# Tuning a nanobody against a bacterial peptidyl-prolyl cis-trans isomerase

The target isomerase: MKQLLATLILVFTLACPTLAQDGPRVLIETNKGDILLALDAKTAPKTVANFLRYVESGLYNGTIFHRVIKGFMIQGGGMTGDMQPKPTQAPVINEADNGLKNKVGTIAMARTQDPHSATSQFFINVADNAFLDHKAKSPPGWGYCVFGKVIEGMDVVRAIEKVDTMAKAGHIDVPNTPVVIKRASLASDTTAGEKTSDSQKEKKK

The starting nanobody, numbered sequentially along its chain: QVQLVETGGGLVQPGGSLRLSCTASGFNVRDYNMTWYRQAPGKQRELVAVIDIDDTKYNYTDSVRGRFTISRDNTKNMVYLQMNSLKPEDTAVYYCNVAMSESWGQGTQVTVSS

Here is the predicted structure of the unmutated complex.
């Protein structure tokens, strides 16, 4: 009798507050460990959609972090370990005027000198790189579009940052031993919730 | 089109000073954030210093903070790196650059040796 009344109350309560949103999360599995990204689909919607298209198509699988500069950033998602580019689709418009800043741990789109040329390549900032931020709608001022951040695995990003590099196949700053993206995939947010649940189980502190 | 030429390197004793120069062509340095990098033999390239467009924000890697100063002369289209209190670990080829450009000059060699 009491259990049936509690069940009815819960049904009415759940119907009201269902508008909470978690942004998309992407797990990047590398041969140096895992990196979990939270993407800001509200602030960089076209950029996030472009990135997720490549994640879901499997394009990032088998690509490397092919450009690594200490104290600056790690860049990948465009080339295989033999420095061969993977084919991409049409560029995405540069959304860097969205107010997101190139702070440590943020992910942003790499591109050519044309501000609207980003396709698959991205970089992760390992420092506060304010000089990459949007300042004006001009070629020198467009900046680089941040579209998310690392929420787990910044220690993996730091390990990648510190690898030895060489010149290879006409590119410089290439890791001597390839840092391979084994897989990029959509992730659940249960990992963060499970960690919180385990902490709440500890009563003996 | 973008071209960067680094000069001013040389051999110097520990504790000495050098001023590096970067001459830019194909763009105006006043319109861009400008950077200095270095690469020691057998090591990865590292970001050393940044100056923003309006000369109000600077960033330095920890190992050079207080010893190195980035500056520019917009009328000469040049960027400078003043290096004071030089140490053997500052031995590297030094490069200037702009934004995320993958186009590098030849750099200028700095050797700090007793």
């Amino acid at each position: 009798m009491k259990q049936l009344l509690a069940t009815l109350i819960l049904v009415f309560t759940l119907a009201c507050p269902t508008l909470a949103q978690d942004g998309p999360r992407v797990l990047i599995e590398t041969n140096k460990g895992d990196i979990l990204l939270a993407l800001d689909a509200k602030t960089a919607p076209k950029t996030v959609a472009n990135f997720l298209r490549y994640v879901e198509s499997g394009l990032y699988n088998g690509t490397i972090f092919h450009r690594v500069i200490k104290g600056f950033m790690i860049q990948g998602g465009g080339m295989t370990g033999d420095m061969q580019p993977k084919p991409t689709q049409a560029p995405v418009i540069n959304e860097a005027d969205n107010g997101l800043k190139n702070k440590v741990g943020t992910i942003a789109m790499a591109r050519t000198q044309d501000p609207h040329s980003a396709t698959s390549q991205f970089f992760i900032n390992v420092a506060d790189n304010a000089f990459l931020d949007h300042k004006a709608k001009s070629p020198p001022g467009w900046g680089y579009c941040v579209f998310g951040k690392v929420i787990e695995g910044m220690d993996v990003v730091r390990a990648i940052e510190k690898v030895d590099t060489m010149a290879k196949a006409g590119h410089i700053d290439v890791p001597n031993t390839p840092v391979v993206i084994k897989r990029a995939s959509l992730a659940s947010d249960t990992t963060a919730g499970e960690k919180t649940s385990d902490s709440q189980k500890e009563k003996k502190k | 089109q973008v071209q960067l030429v680094e000069t001013g390197g040389g051999l110097v004793q520990p504790g000495g000073s050098l001023r590096l120069s970067c001459t830019a062509s194909g763009f105006n340095v006043r319109d861009y954030n400008m950077t200095w990098y270095r690469q020691a033999p057998g090591k990865q390239r590292e970001l050393v210093a940044v100056i923003d467009i309006d000369d109000t924000k600077y960033n330095y890697t920890d190992s050079v903070r207080g010893r190195f100063t980035i500056s520019r002369d917009n009328t000469k289209n040049m960027v400078y790196l003043q290096m004071n209190s030089l140490k053997p670990e500052d031995t590297a080829v030094y490069y200037c650059n702009v934004a995320m450009s993958e186009s590098w000059g030849q750099g200028t060699q700095v050797t700090v040796s007793s």

All structures and binding outcomes here are computed rather than measured.

## Tyr32 to Leu and Glu102 to Gln

Would these mutations be a step backward for the starting design? No, the prediction is more like standing still. In CDR1, Leu32 rests on the target's Pro140 as tyrosine did, and in CDR3, Gln102 keeps glutamate's contact with the target's Arg67. The starting design remains the incumbent, or best so far.

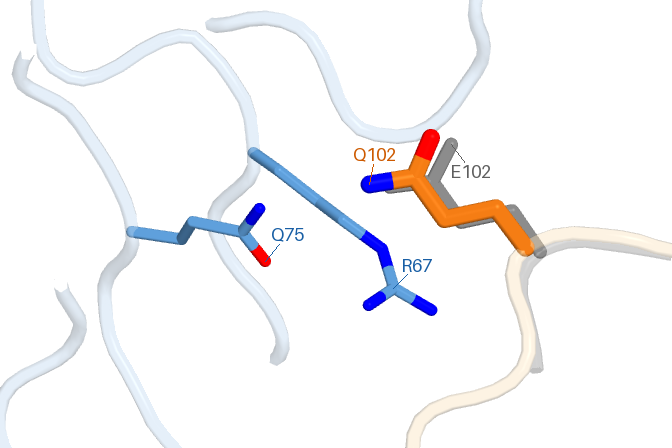
Glu102 to Gln beside Arg67 and Gln75, with the old side chain gray, the new one orange and target residues blue. Dashes in these pictures mark polar contacts in a single prediction; the text counts only contacts that most of the models share.

## Glu102 to Trp

What does this mutation mean for binding? Reduced binding is predicted. Trp102 lies against the target's Gln113 instead of Arg67, and the binder's Ser101 loses its backbone hydrogen bond to that arginine. The bulky ring probably unsettles CDR3, despite a new salt bridge from the binder's Asp52 to the target's Lys135.

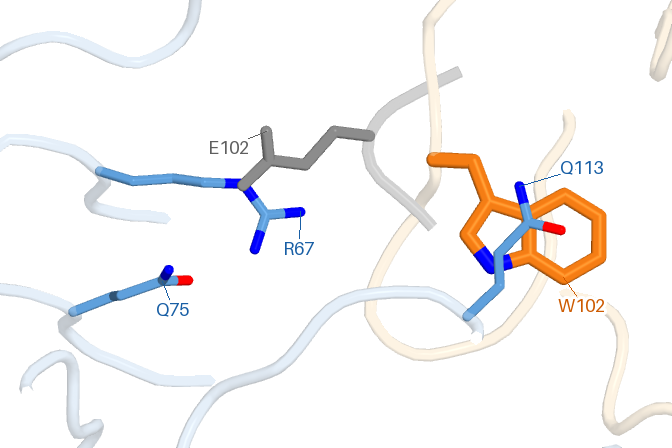
Glu102 to Trp near the target's Arg67, Gln75 and Gln113.

## Tyr32 to Ile

Does this variant bind less well than the incumbent? No, it is predicted to bind better, and takes its place. Ile32 only grazes the target's Pro140, so the benefit seems indirect. The binder's Leu47 and Asp52 now meet the target's Phe131, and Asp52 forms a salt bridge with Lys135, although the binder's Thr35 and Tyr37 lose packing.

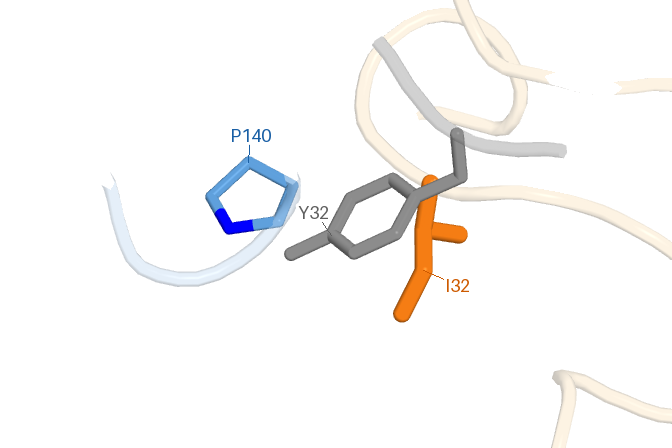
Tyr32 to Ile beside the target's Pro140.

## Glu102 to Ser

Would dropping this variant mean missing a better binder? No, predicted binding declines. Ser102 still touches the target's Arg67, but the binder's Leu47 and Asp52 leave the target's Phe131. A short, neutral side chain may complement arginine less well than glutamate does.

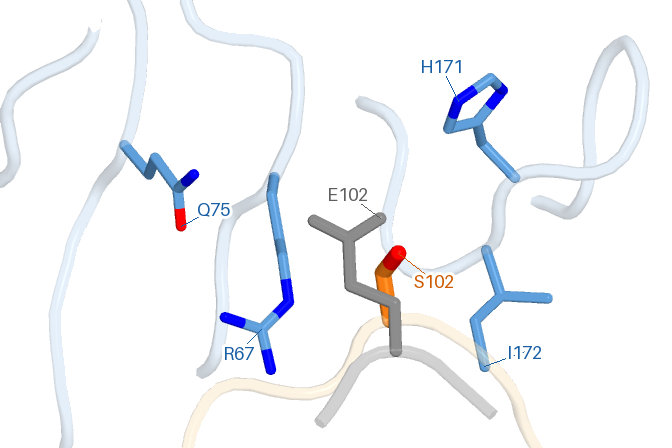
Glu102 to Ser near the target's Arg67, Gln75, His171 and Ile172.

## Ile32 to Tyr and Ser101 to Gly

Does this variant gain or lose affinity? It is predicted to lose it. Tyr32 only brushes the target's Pro140 and Gln113, and Gly101 in CDR3 keeps the backbone hydrogen bond to Arg67. Elsewhere the binder loses packing on Ala130 and Phe131 of a target helix, which neither mutation alone can be blamed for.

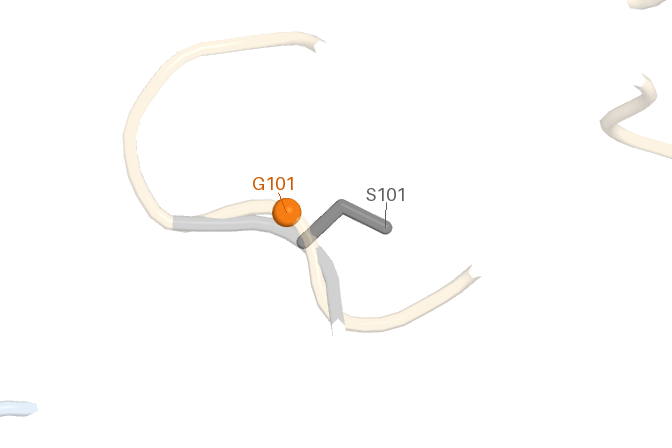
Ser101 to Gly, with no target residue close enough to be drawn.

## Ile32 to Tyr and Lys57 to Thr

Is this pair an upgrade or a downgrade? Neither, the computed result is a sideways move. Tyr32 skims the target's Gln113 instead of Pro140, and position 57 in CDR2 makes no lasting contact with either side chain. The binder's Asp54 gains a salt bridge to the target's Lys135, but the incumbent stays.

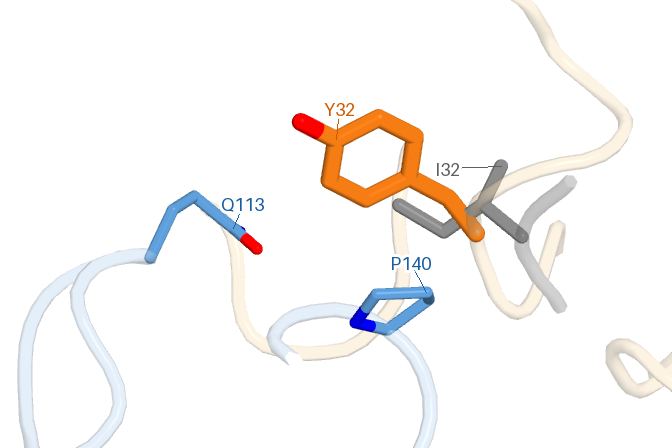
Ile32 to Tyr near the target's Gln113 and Pro140.

## Asp31 to Glu and Ser101 to Gly

Would these mutations set the binder back? No, predicted binding holds about level, and the incumbent stays. Either acid at position 31 in CDR1 hardly reaches the target's Pro140. Gly101 preserves the hydrogen bond to the target's Arg67, which uses the binder's backbone and needs no serine hydroxyl.

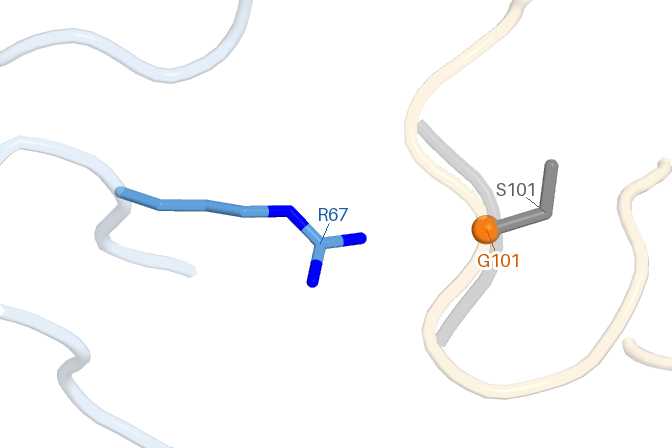
Ser101 to Gly beside the target's Arg67.

## Val50 to Leu and Met100 to Glu

What is the consequence of this pair for binding? Predicted binding falls sharply, and no reliable pose emerges. Val50 in CDR2 had rested on the target's Phe131, while Met100 in CDR3 sat among its Phe72, Phe123, Leu132 and Tyr144. Burying a charge in that oily pocket is probably costly, though the larger Leu50 may contribute.

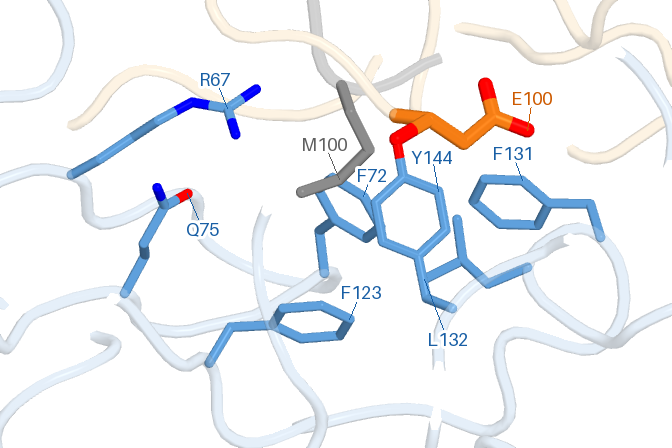
Met100 to Glu among target residues including Phe72, Phe123, Leu132 and Tyr144.

## Tyr58 to Val and Met100 to Leu

Does this variant bind less well than the incumbent? Yes, according to the prediction. Leu100 keeps methionine's pocket contacts and also reaches the target's Met73 and Ala110. In CDR2, however, Val58 gives up tyrosine's packing on the target's Ala130, and the binder's Tyr60 loses a hydrogen bond to the target's Asp128. A well-filled pocket does not guarantee a better design.

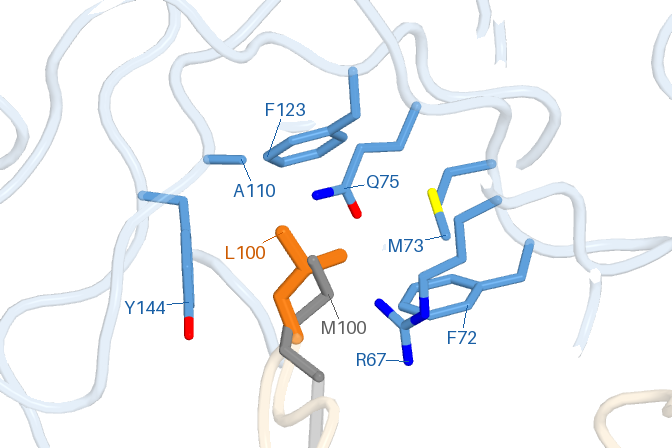
Met100 to Leu among target residues including Phe72, Met73, Ala110, Phe123 and Tyr144.

## Ile53 to Leu and Glu102 to Gln

Would setting this pair aside sacrifice a better binder? No, binding is expected to weaken. Leu53 in CDR2 keeps isoleucine's contact with the target's Lys135 and adds Pro140, while Gln102 stays against Arg67. These contacts do not explain the decline.

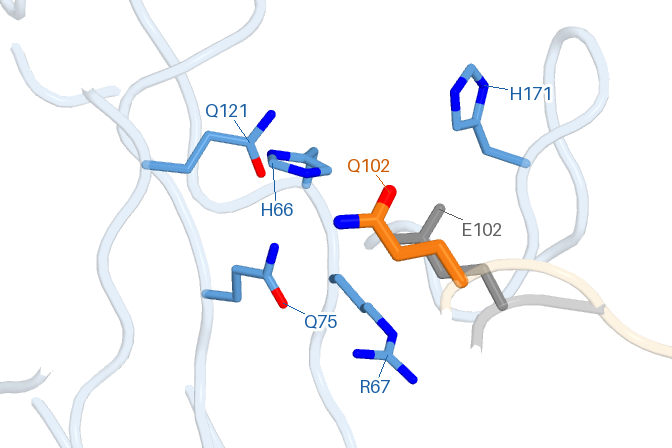
Glu102 to Gln near target residues including His66, Arg67 and Gln75.

## Asp31 to Ile

Does affinity rise or fall with this mutation? It falls in the prediction. Ile31 packs against the target's Pro140, which aspartate only grazed, but the binder's Tyr60 loses its hydrogen bonds to the target's Asp128 and Asn129 and its contact with Phe131. The local gain may come at the cost of a shifted pose.

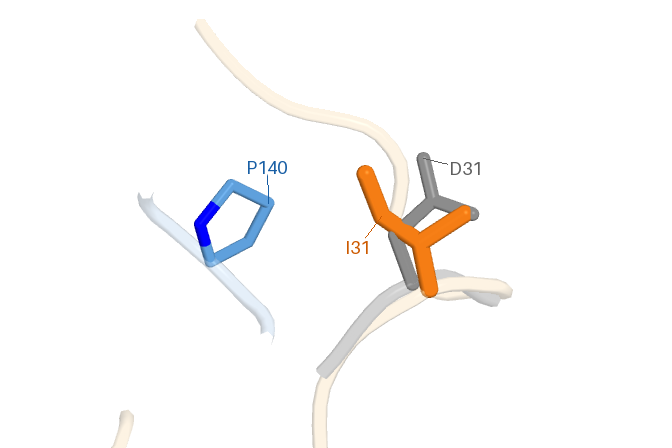
Asp31 to Ile beside the target's Pro140, with the old binder laid onto the new pose.

## Asn33 to Ala and Ser101 to Gly

Is this variant an upgrade or a downgrade? It is a predicted upgrade and becomes the incumbent. Ala33 in CDR1 keeps asparagine's contact with the target's Phe131, and Gly101 still bonds to Arg67. The binder's Thr35 returns to Phe131 as its Leu47 and Tyr58 leave that helix. A small nonpolar residue may suit the aromatic ring, but the credit belongs to the pair.

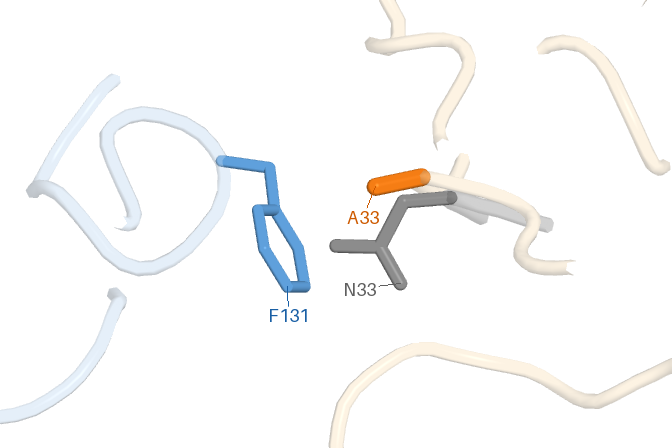
Asn33 to Ala beside the target's Phe131.

## Val50 to Ile and Asp52 to Gly

Would these mutations be a step backward? Yes, predicted binding is far worse, with no trustworthy pose. Both original CDR2 residues lay against the target's Phe131, and Asp52 also paired with Lys135. Glycine cannot make that salt bridge and may loosen the loop, while isoleucine may crowd the ring.

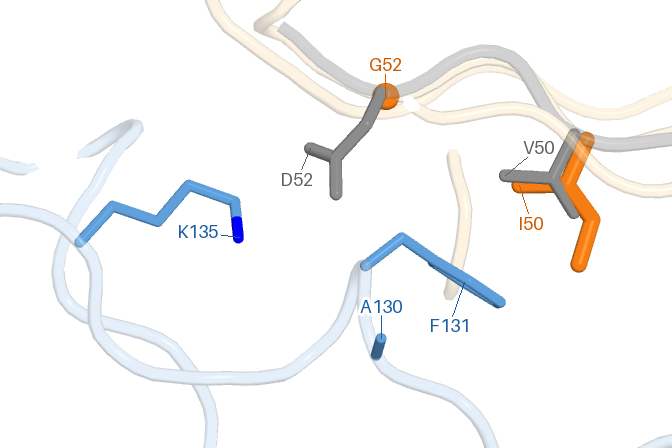
Asp52 to Gly and Val50 to Ile near the target's Ala130, Phe131 and Lys135.

## Ile32 to Tyr and Tyr58 to Asp

How does this pair affect binding? Predicted binding is enhanced, making this the new incumbent. Tyr32 settles on the target's Pro140, which isoleucine only skimmed. Position 58 has no steady contact before or after, but its neighbor Asn59 now hydrogen-bonds to the target's Asn129 and packs on Phe131. Earlier returns to Tyr32 brought no gain, so its value seems to depend on context.

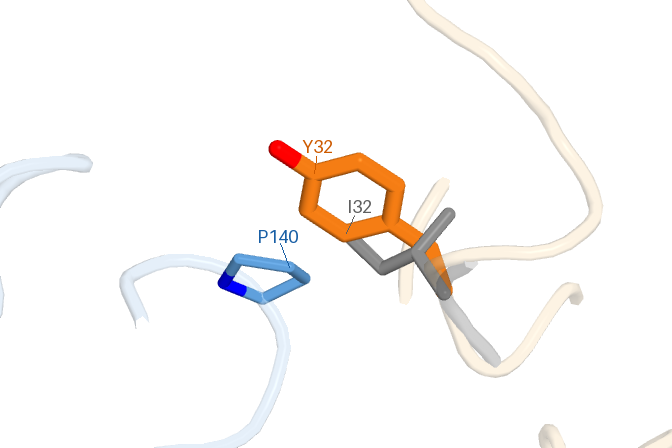
Ile32 to Tyr beside the target's Pro140.

## Val50 to Ala and Asp52 to Trp

Does this variant trail the incumbent? Yes, it is predicted to bind less well. Ala50 still touches the target's Phe131, and Trp52 spreads over Ala130 and Phe131, but the salt bridge to Lys135 is gone. Extra packing apparently does not compensate, although the smaller Ala50 could share the blame.

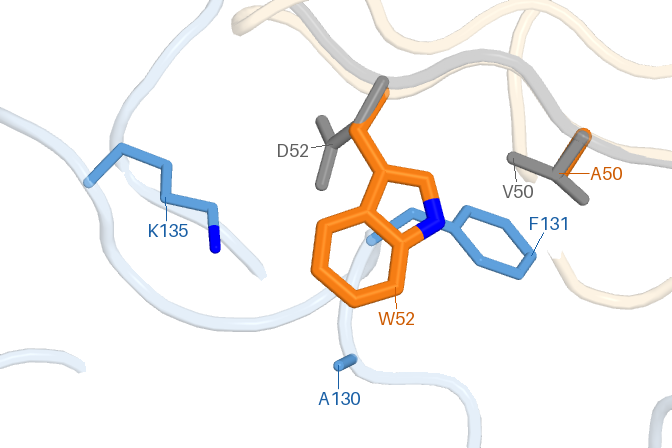
Asp52 to Trp and Val50 to Ala near the target's Ala130, Phe131 and Lys135.

## Gly101 to Leu

Would skipping this variant mean missing a better binder? No, it is expected to bind about the same, so the incumbent stays. Leu101 loses the backbone hydrogen bond to the target's Arg67 and only brushes that residue and Gln113. The binder's Glu102 gains a salt bridge to Arg67, perhaps offsetting the loss.

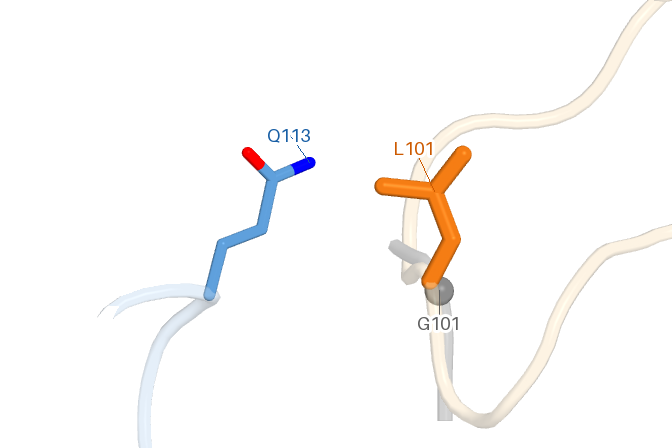
Gly101 to Leu beside the target's Gln113.

## Asp31 to Trp and Ala99 to Val

Does this pair gain or lose affinity? It loses predicted affinity. Trp31 packs on the target's Pro140, and Val99 in CDR3 on Phe131, just as their smaller predecessors did. Added bulk brings no new partners, and the contacts leave the decline unexplained.

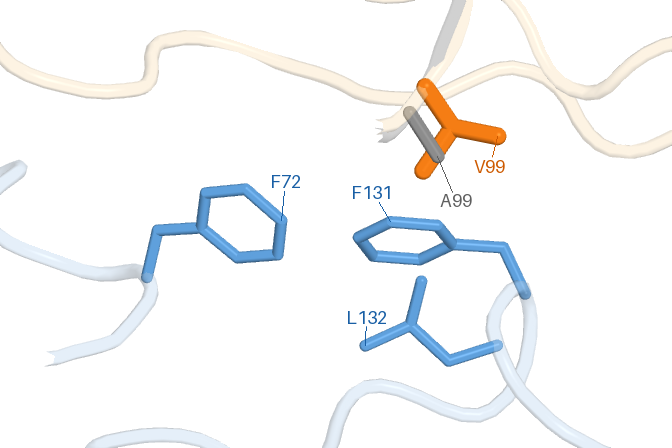
Ala99 to Val near the target's Phe72, Phe131 and Leu132.

## What this target wants from a binder

The best design carries Asn33 to Ala, Tyr58 to Asp and Ser101 to Gly, with Tyr32 restored. It is predicted to bind far better than the start, in a confidently modelled pose.

Its sequence: QVQLVETGGGLVQPGGSLRLSCTASGFNVRDYAMTWYRQAPGKQRELVAVIDIDDTKDNYTDSVRGRFTISRDNTKNMVYLQMNSLKPEDTAVYYCNVAMGESWGQGTQVTVSS

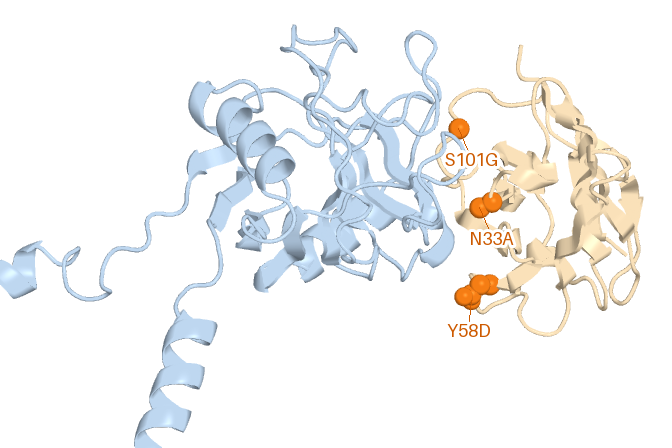
The whole final complex, with the target pale blue, the binder pale orange and side chains that differ from the start as orange spheres.

The predictions favor surrounding the target's Phe131 with compact side chains: the binder's Ala33, Val50 and Ala99. Beside them, Asp52 supplies a negative charge for the target's Lys135, and Asn59 hydrogen-bonds to its Asp128 and Asn129. They also favor a hydrophobic Met100 in the pocket lined by the target's Phe72, Met73, Phe123 and Tyr144. Position 101 is more tolerant, and no replacement improves on Glu102.

The framework contributes too, though it is never mutated here. The binder's Arg45 and Leu47 make backbone hydrogen bonds with the target's Lys70, Arg45 pairs with Asp173, and Gln44 bonds to the backbone of Glu161 and Val163.

The predictions discourage a charge at binder position 100, removal of Asp52, and extra bulk at 50 or 99, though those lessons come from paired mutations. They also disfavor large hydrophobic residues at 31 and tryptophan or serine at 102.